A lone tyrosine sits among lysines, acidic residues and a few small or aliphatic side chains on one face of the target, a bacterial helix-turn-helix domain protein. The binder designed against this face is a nanobody.

Target sequence: MIKCHFSRILGEKKLKVAEVARETGINKNTLHRLYNETATRVELDVIEKLCKYLDVEIGELLEIQGTD

Starting nanobody: QVQLVESGGGLVQAGGSLRLSCAASGRTSSIKAVGWFRQAPGKEREFVAAINIRYGDTYYADSVKGRFTISRDNAKNTVYLQMNSLKPEDTAVYYCAALLEILGPISRPEVYNYWGQGTQVTVSS

Predicted complex (target, then binder):
């Protein structure tokens, strides 16, 4: 399973989805789906923009989780 | 810890250009982003532009998009603001600022840890 850490990272960085959308130009609904972990697809350019804006590596944003 | 020095301000006629520099010294490896803000008399400080140091991605206030370009020279620890097509409303003291951690929007002055002393830009009509 791929865990998306977008909501946690935004909380740690004191950012709201609307602020990220405004500053990155990414569609707000796309960001809400990542935030709420309901996304099943994501464009590679969205991942690039988010990682650059948040100053994180891709592996910090998206993690392959093992079974526990 | 981090010191910032702005230069390149001055008097210029409307339609002209200026290039501001922000030289960083001290623990410059800790800087994640550099921003430019400006403050006109009687007004609050206003976001102008910012650049992510690692990735080079740039962010601009709507009022300067297409006219101003922020850039960096990491070897010189210097960030530049190229200001073209200057207007009288661009008249302000320009400040550079360094951000060590992303803790809020990059356009918010309160997230920046270190500030320069400012350089005056005056655009005559």
């Amino acid at each position: 399973m791929i865990k998306c850490h977008f909501s946690r990272i935004l909380g740690e960085k004191k950012l709201k989805v609307a602020e990220v959308a405004r500053e990155t130009g990414i569609n707000k609904n796309t960001l809400h789906r990542l935030y709420n972990e309901t996304a099943t697809r994501v464009e590679l350019d969205v991942i690039e923009k988010l990682c650059k804006y948040l100053d994180v590596e891709i592996g910090e944003l998206l993690e392959i989780q093992g079974t526990d | 810890q981090v010191q910032l020095v702005e230069s390149g301000g001055g008097l210029v006629q409307a339609g002209g250009s200026l290039r501001l520099s922000c030289a960083a010294s001290g623990r410059t490896s800790s800087i994640k982003a550099v921003g430019w803000f400006r403050q006109a008399p009687g007004k609050e400080r206003e976001f102008v532009a910012a650049i992510n140091i690692r990735y080079g991605d740039t962010y601009y206030a709507d009022s300067v998009k297409g006219r101003f370009t922020i850039s960096r020279d990491n070897a010189k620890n210097t960030v530049y603001l190229q200001m073209n097509s200057l207007k009288p409303e661009d008249t302000a003291v320009y400040y550079c600022a360094a951000l060590l951690e992303i803790l809020g929007p990059i356009s918010r002055p309160e997230v920046y840890n270190y500030w320069g002393q400012g350089t005056q830009v005056t655009v005559s009509s």

Numbering runs sequentially along each chain rather than following an antibody scheme. All structures and outcomes here come from prediction, and none is measured. Mutations are always in the binder, and each variant is built on and compared with the best design so far.

What does N52→G/E101→R, in CDR2 and CDR3, do to the starting design? The modelled interaction gets much stronger, and both mutations are carried forward. Glycine gives up the asparagine's hydrogen bond to the backbone of target K52, and binder D57 loses its salt bridge to that lysine. Position 101 makes no lasting contact with either side chain. However, binder I102 now rests against target D55, and binder I106 against target Y53. The loops may settle more closely, though neither mutation can be credited alone.

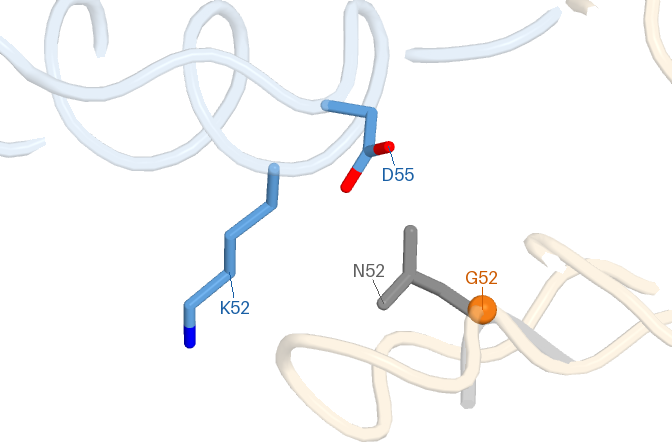
N52→G near target K52 and D55, with the old side chain gray, the new one orange and target residues blue. Throughout, dashed lines are the polar contacts of just the one model drawn; the text counts only contacts that most of the models share.

How does D57→K/P105→G fare? It comes out far behind, and the model cannot place it reliably. Binder D57 lay against target K52, where a lysine would face a like charge. In CDR3, P105 covered target L15 and E19, and glycine offers neither that surface nor the ring's stiffness.

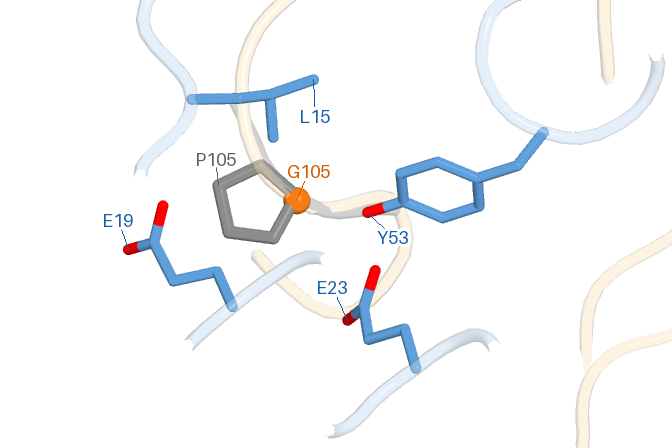
P105→G laid onto the earlier pose, with target L15, E19, E23 and Y53.

What about I102→L/P105→T in CDR3? Predicted binding is much weaker, with no dependable pose. The binder's isoleucine fitted against target K13 and D55. Leucine branches differently, while threonine puts a polar group where proline met target L15, so either could spoil the fit.

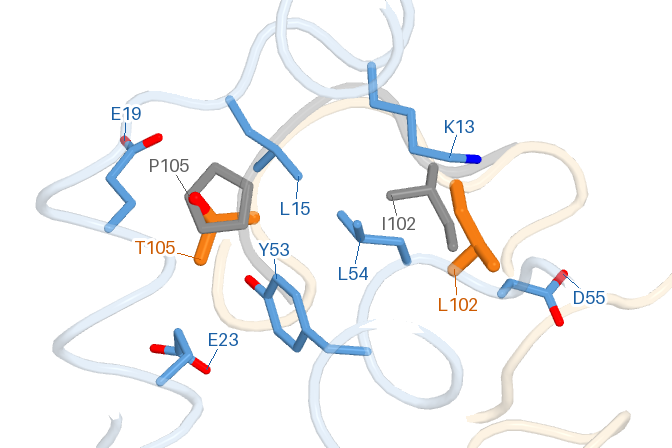
I102→L and P105→T near target K13, L15, E19 and D55.

Where does R108→D/V111→E, also in CDR3, land? It falls behind in the prediction. Binder R108 formed a salt bridge with target E19, whereas neither new acid holds a contact. The bridge from binder K32 to target D55 also goes. Added negative charge probably suits the acidic helix poorly.

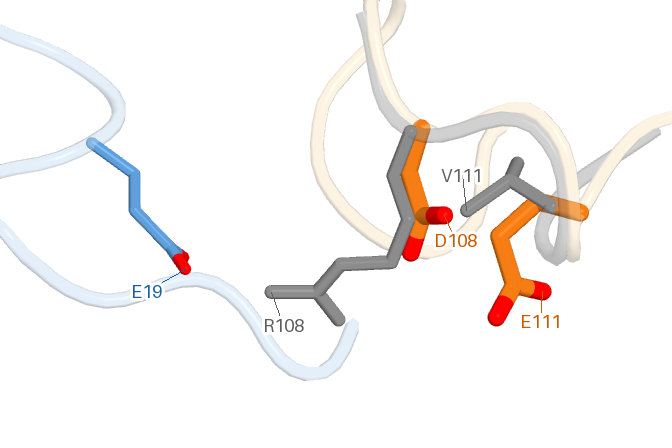
R108→D and V111→E with target E19.

What follows from R54→L/I102→F? The variant is far less likely to bind, by the model, and its placement is uncertain. In CDR2, R54 bridged to target D55 and E57 and hydrogen-bonded to the D55 backbone. A leucine side chain can do none of this, and phenylalanine adds bulk beside the same aspartate.

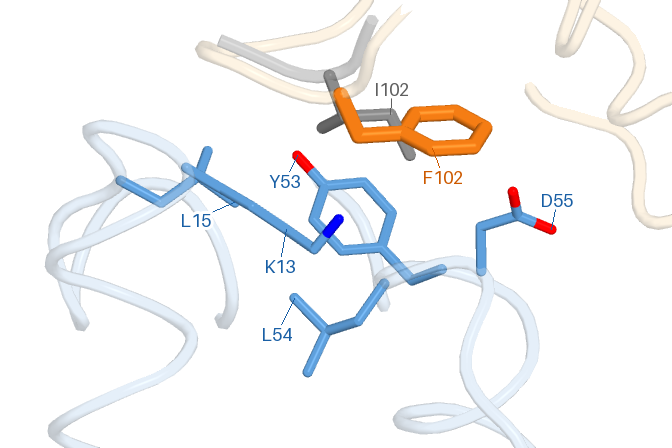
I102→F laid onto the earlier pose, with target K13, Y53 and D55.

How does L103→Q/S107→Y compare? The modelled interaction weakens sharply. Where leucine only grazed the target, glutamine hydrogen-bonds to the backbone of target E12 and leans on K14. But binder S107 held target E23 through both side chain and backbone, and tyrosine merely brushes it. Binder I106 loses its backbone bond to E23 too, suggesting that the large ring dislodges this stretch of CDR3.

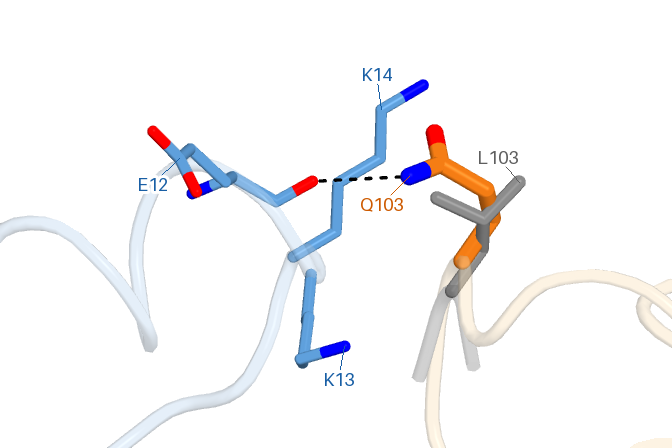
L103→Q beside target E12, K13 and K14.

What happens with Y55→F/P105→A? It is predicted to bind much more weakly. In CDR2, phenylalanine still lies on target K52 but lacks the hydroxyl that bonded to the backbone of target V56. Alanine keeps touching target E19 but no longer reaches L15. Each mutation sheds a contact, and their shares of the loss cannot be separated.

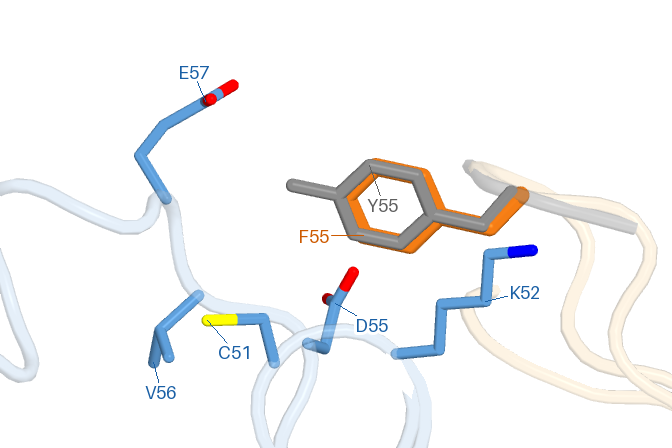
Y55→F among target C51, K52, D55, V56 and E57.

What is the effect of Y55→E/I102→D? The variant drops far behind, without a trustworthy pose. Acids might pair with target K52 and K13, but they replace the binder's ring and branched hydrocarbon that lay along those lysines. They also sit near target D55 and E57, which may repel them.

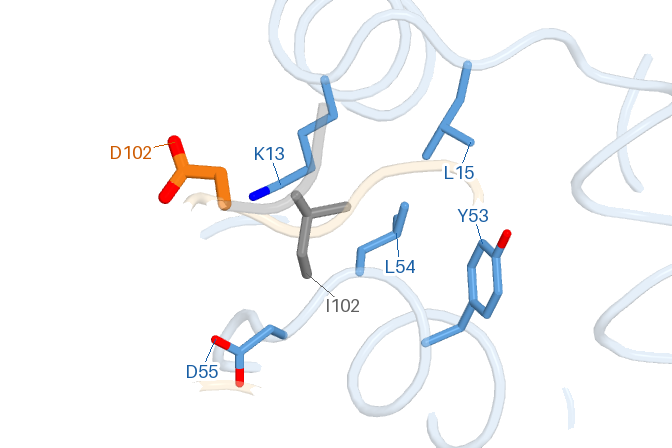
I102→D laid onto the earlier pose, with target K13, L15 and D55.

How do the neighboring mutations L103→I/G104→T play out? Binding becomes much less likely, by the model, which settles on no clear arrangement. Binder L103 had only glancing contacts, but G104 made a backbone-to-backbone hydrogen bond with target K13. Such a close approach may leave no room for a branched side chain.

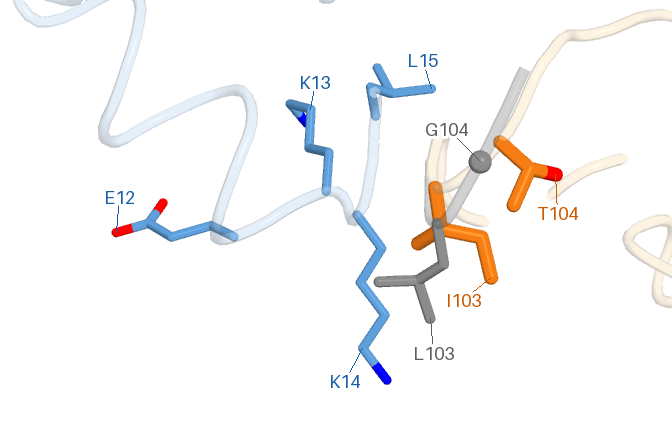
L103→I and G104→T near target E12, K13, K14 and L15.

What does K32→R/I102→F, in CDR1 and CDR3, bring? The modelled interaction gets weaker. Arginine preserves the lysine's salt bridge to target D55, while phenylalanine touches D55 but leaves target K13. That lost packing is a plausible cause, although the arginine may contribute.

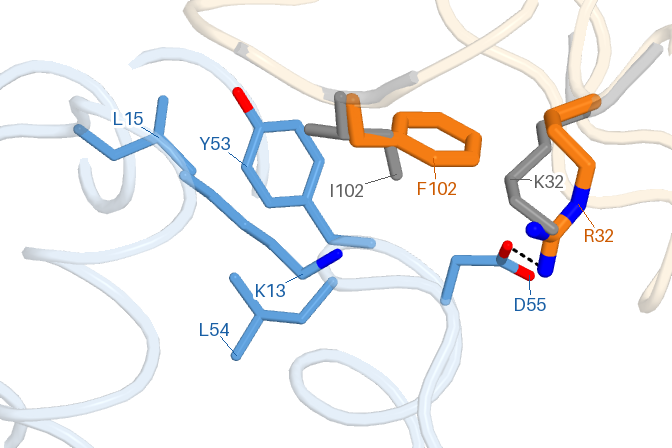
I102→F and K32→R near target K13, Y53 and D55.

And Y55→E/R108→K? Predicted binding falls steeply, and no reliable pose emerges. Lysine keeps the charge that paired with target E19, though with a shorter reach. Glutamate is the more drastic change, removing both the ring on target K52 and the hydroxyl bonded to target V56.

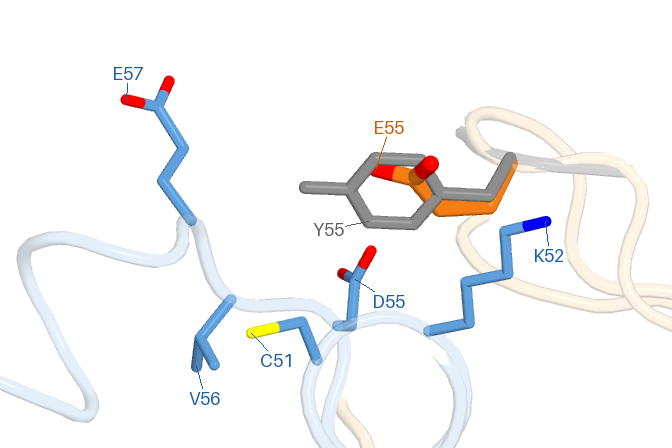
Y55→E laid onto the earlier pose, with target K52, D55, V56 and E57.

What comes of I102→M/G104→A? It finishes far behind in the prediction. Methionine only skims target K13 and Y53, and alanine loses the glycine's backbone bond to K13. Binder I106 also slips off target Y53. Even one added methyl may crowd this turn, though the methionine could be responsible too.

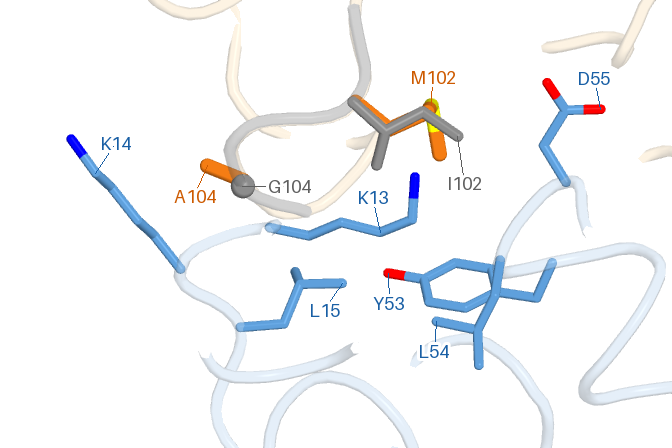
I102→M and G104→A near target K13, L15, Y53 and D55.

How does the model treat I102→V/L103→M? Predicted binding is about the same, so the best design so far stays. Valine, branched like isoleucine, keeps target K13 but lets go of D55, and methionine settles on target K14. Binder R54 loses its bridge to target D55 and binder Y55 its bond to target V56, while binder K32 gains packing on D55. These shifts seem to balance.

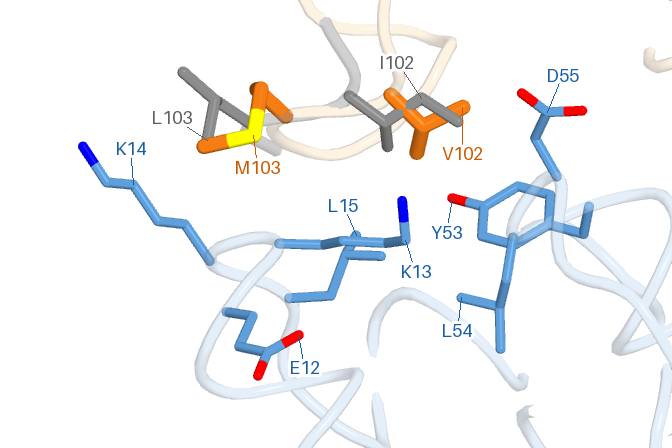
I102→V and L103→M near target K13, K14 and D55.

What does Y59→P/P105→K do? The modelled interaction is far weaker. In CDR2, proline abandons the tyrosine's packing on target Y53. The new lysine bridges to target E23 instead of covering L15 and E19, but the interface rearranges: binder K32 loses its salt bridge, and binder R101 comes near the like-charged target K13. One new ion pair apparently cannot repay all this.

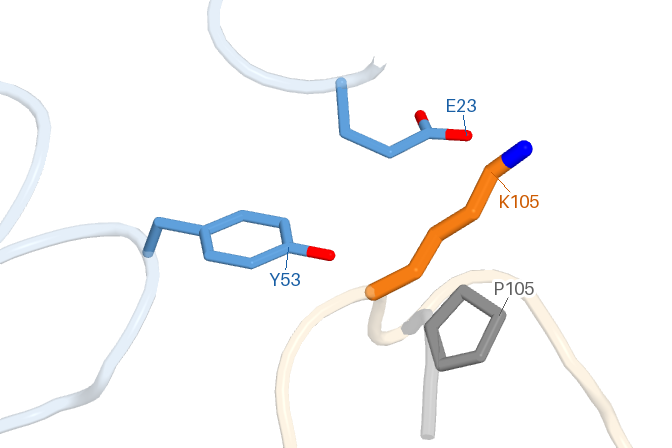
P105→K with target E23 and Y53, the old binder laid onto the new pose.

Where does G104→A/S107→R leave the design? It is much less likely to bind, by the model, and cannot be positioned with confidence. Arginine might complement target E23, but it also neighbors target R22. Both mutations enlarge small binder residues whose backbones bonded to the target, at K13 and E23, so crowding is a reasonable guess.

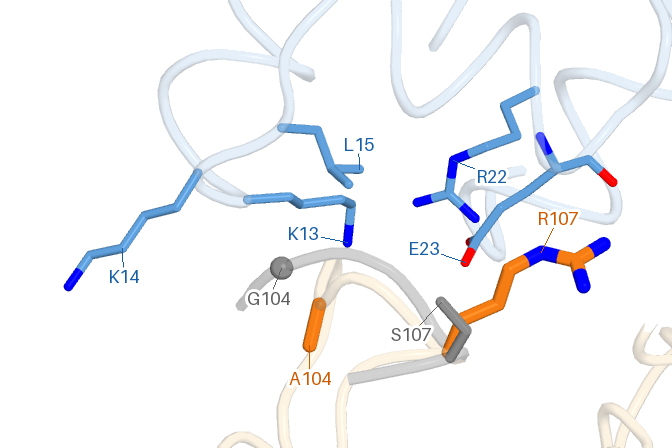
G104→A and S107→R laid onto the earlier pose, with target K13, R22 and E23.

What results from A33→R/I106→L, in CDR1 and CDR3? It is predicted to bind more tightly, and both mutations are carried forward. Alanine made no steady contact, whereas arginine reaches the backbone of target Y53, near a helix end where exposed carbonyls welcome a positive donor. Leucine keeps the backbone bond to target E23 and the contact with Y53, and adds packing on E23. Binder L103 also closes onto target K13 and K14.

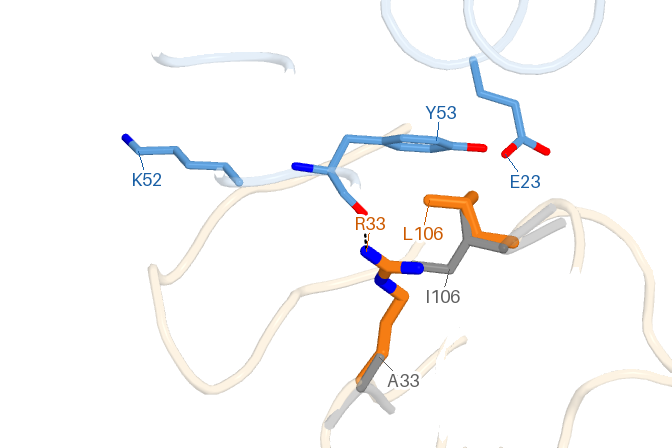
I106→L and A33→R near target E23, K52 and Y53.

How does R33→A/L99→I fare on that background? It comes out behind in the prediction. The hydrogen bond to target Y53 disappears, as do binder K32's salt bridge and some CDR3 packing on target K13 and K14. Position 99 has no steady target contact either way. This points to a useful role for binder R33, although L99→I could alter the loop from within.

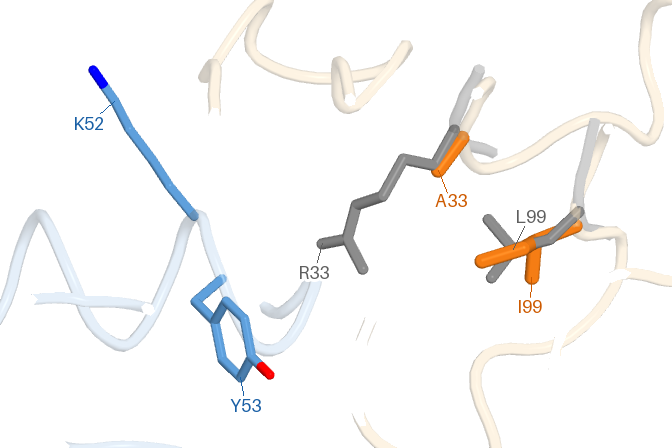
R33→A and L99→I with target K52 and Y53.

The best design overall carries A33→R/N52→G/E101→R/I106→L. It is predicted to bind much more tightly than the start, with a confidently modelled interface.

Final nanobody: QVQLVESGGGLVQAGGSLRLSCAASGRTSSIKRVGWFRQAPGKEREFVAAIGIRYGDTYYADSVKGRFTISRDNAKNTVYLQMNSLKPEDTAVYYCAALLRILGPLSRPEVYNYWGQGTQVTVSS

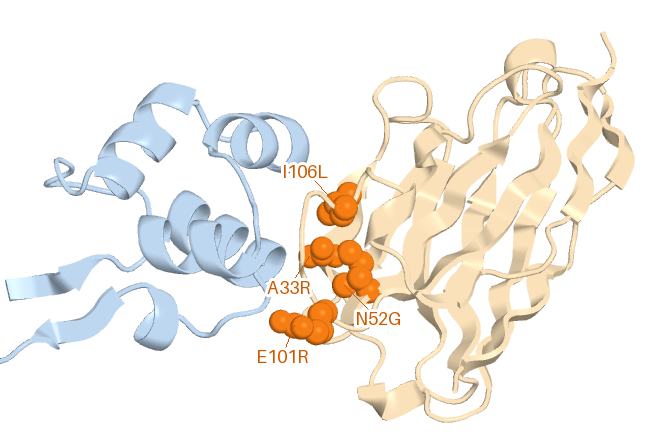
The final complex, with the target pale blue, the binder pale orange and side chains that differ from the start as orange spheres.

What does this target want from a binder? Because the mutations came in pairs, the preference at any single position remains an inference. The predictions favor positive side chains at binder positions 32, 54 and 108, facing target D55, E57 and E19. They also favor an arginine at 33 reaching the backbone of target Y53, and tyrosines at 55 and 59 that both pack and hydrogen-bond around target K52, Y53 and V56. Glycine 52 and arginine 101 are favored together, though neither holds a direct contact.

In CDR3, the model prefers a compact, branched hydrophobic residue at 102 against target K13, with some latitude at 103. Next come glycine at 104 for a close backbone approach, proline at 105 over target L15, leucine at 106 between target E23 and Y53, and a small serine at 107 bonding to E23. The predictions argue against enlarging 104 or 107, replacing the proline, adding acids near the target's own, or trading close packing for a possible salt bridge.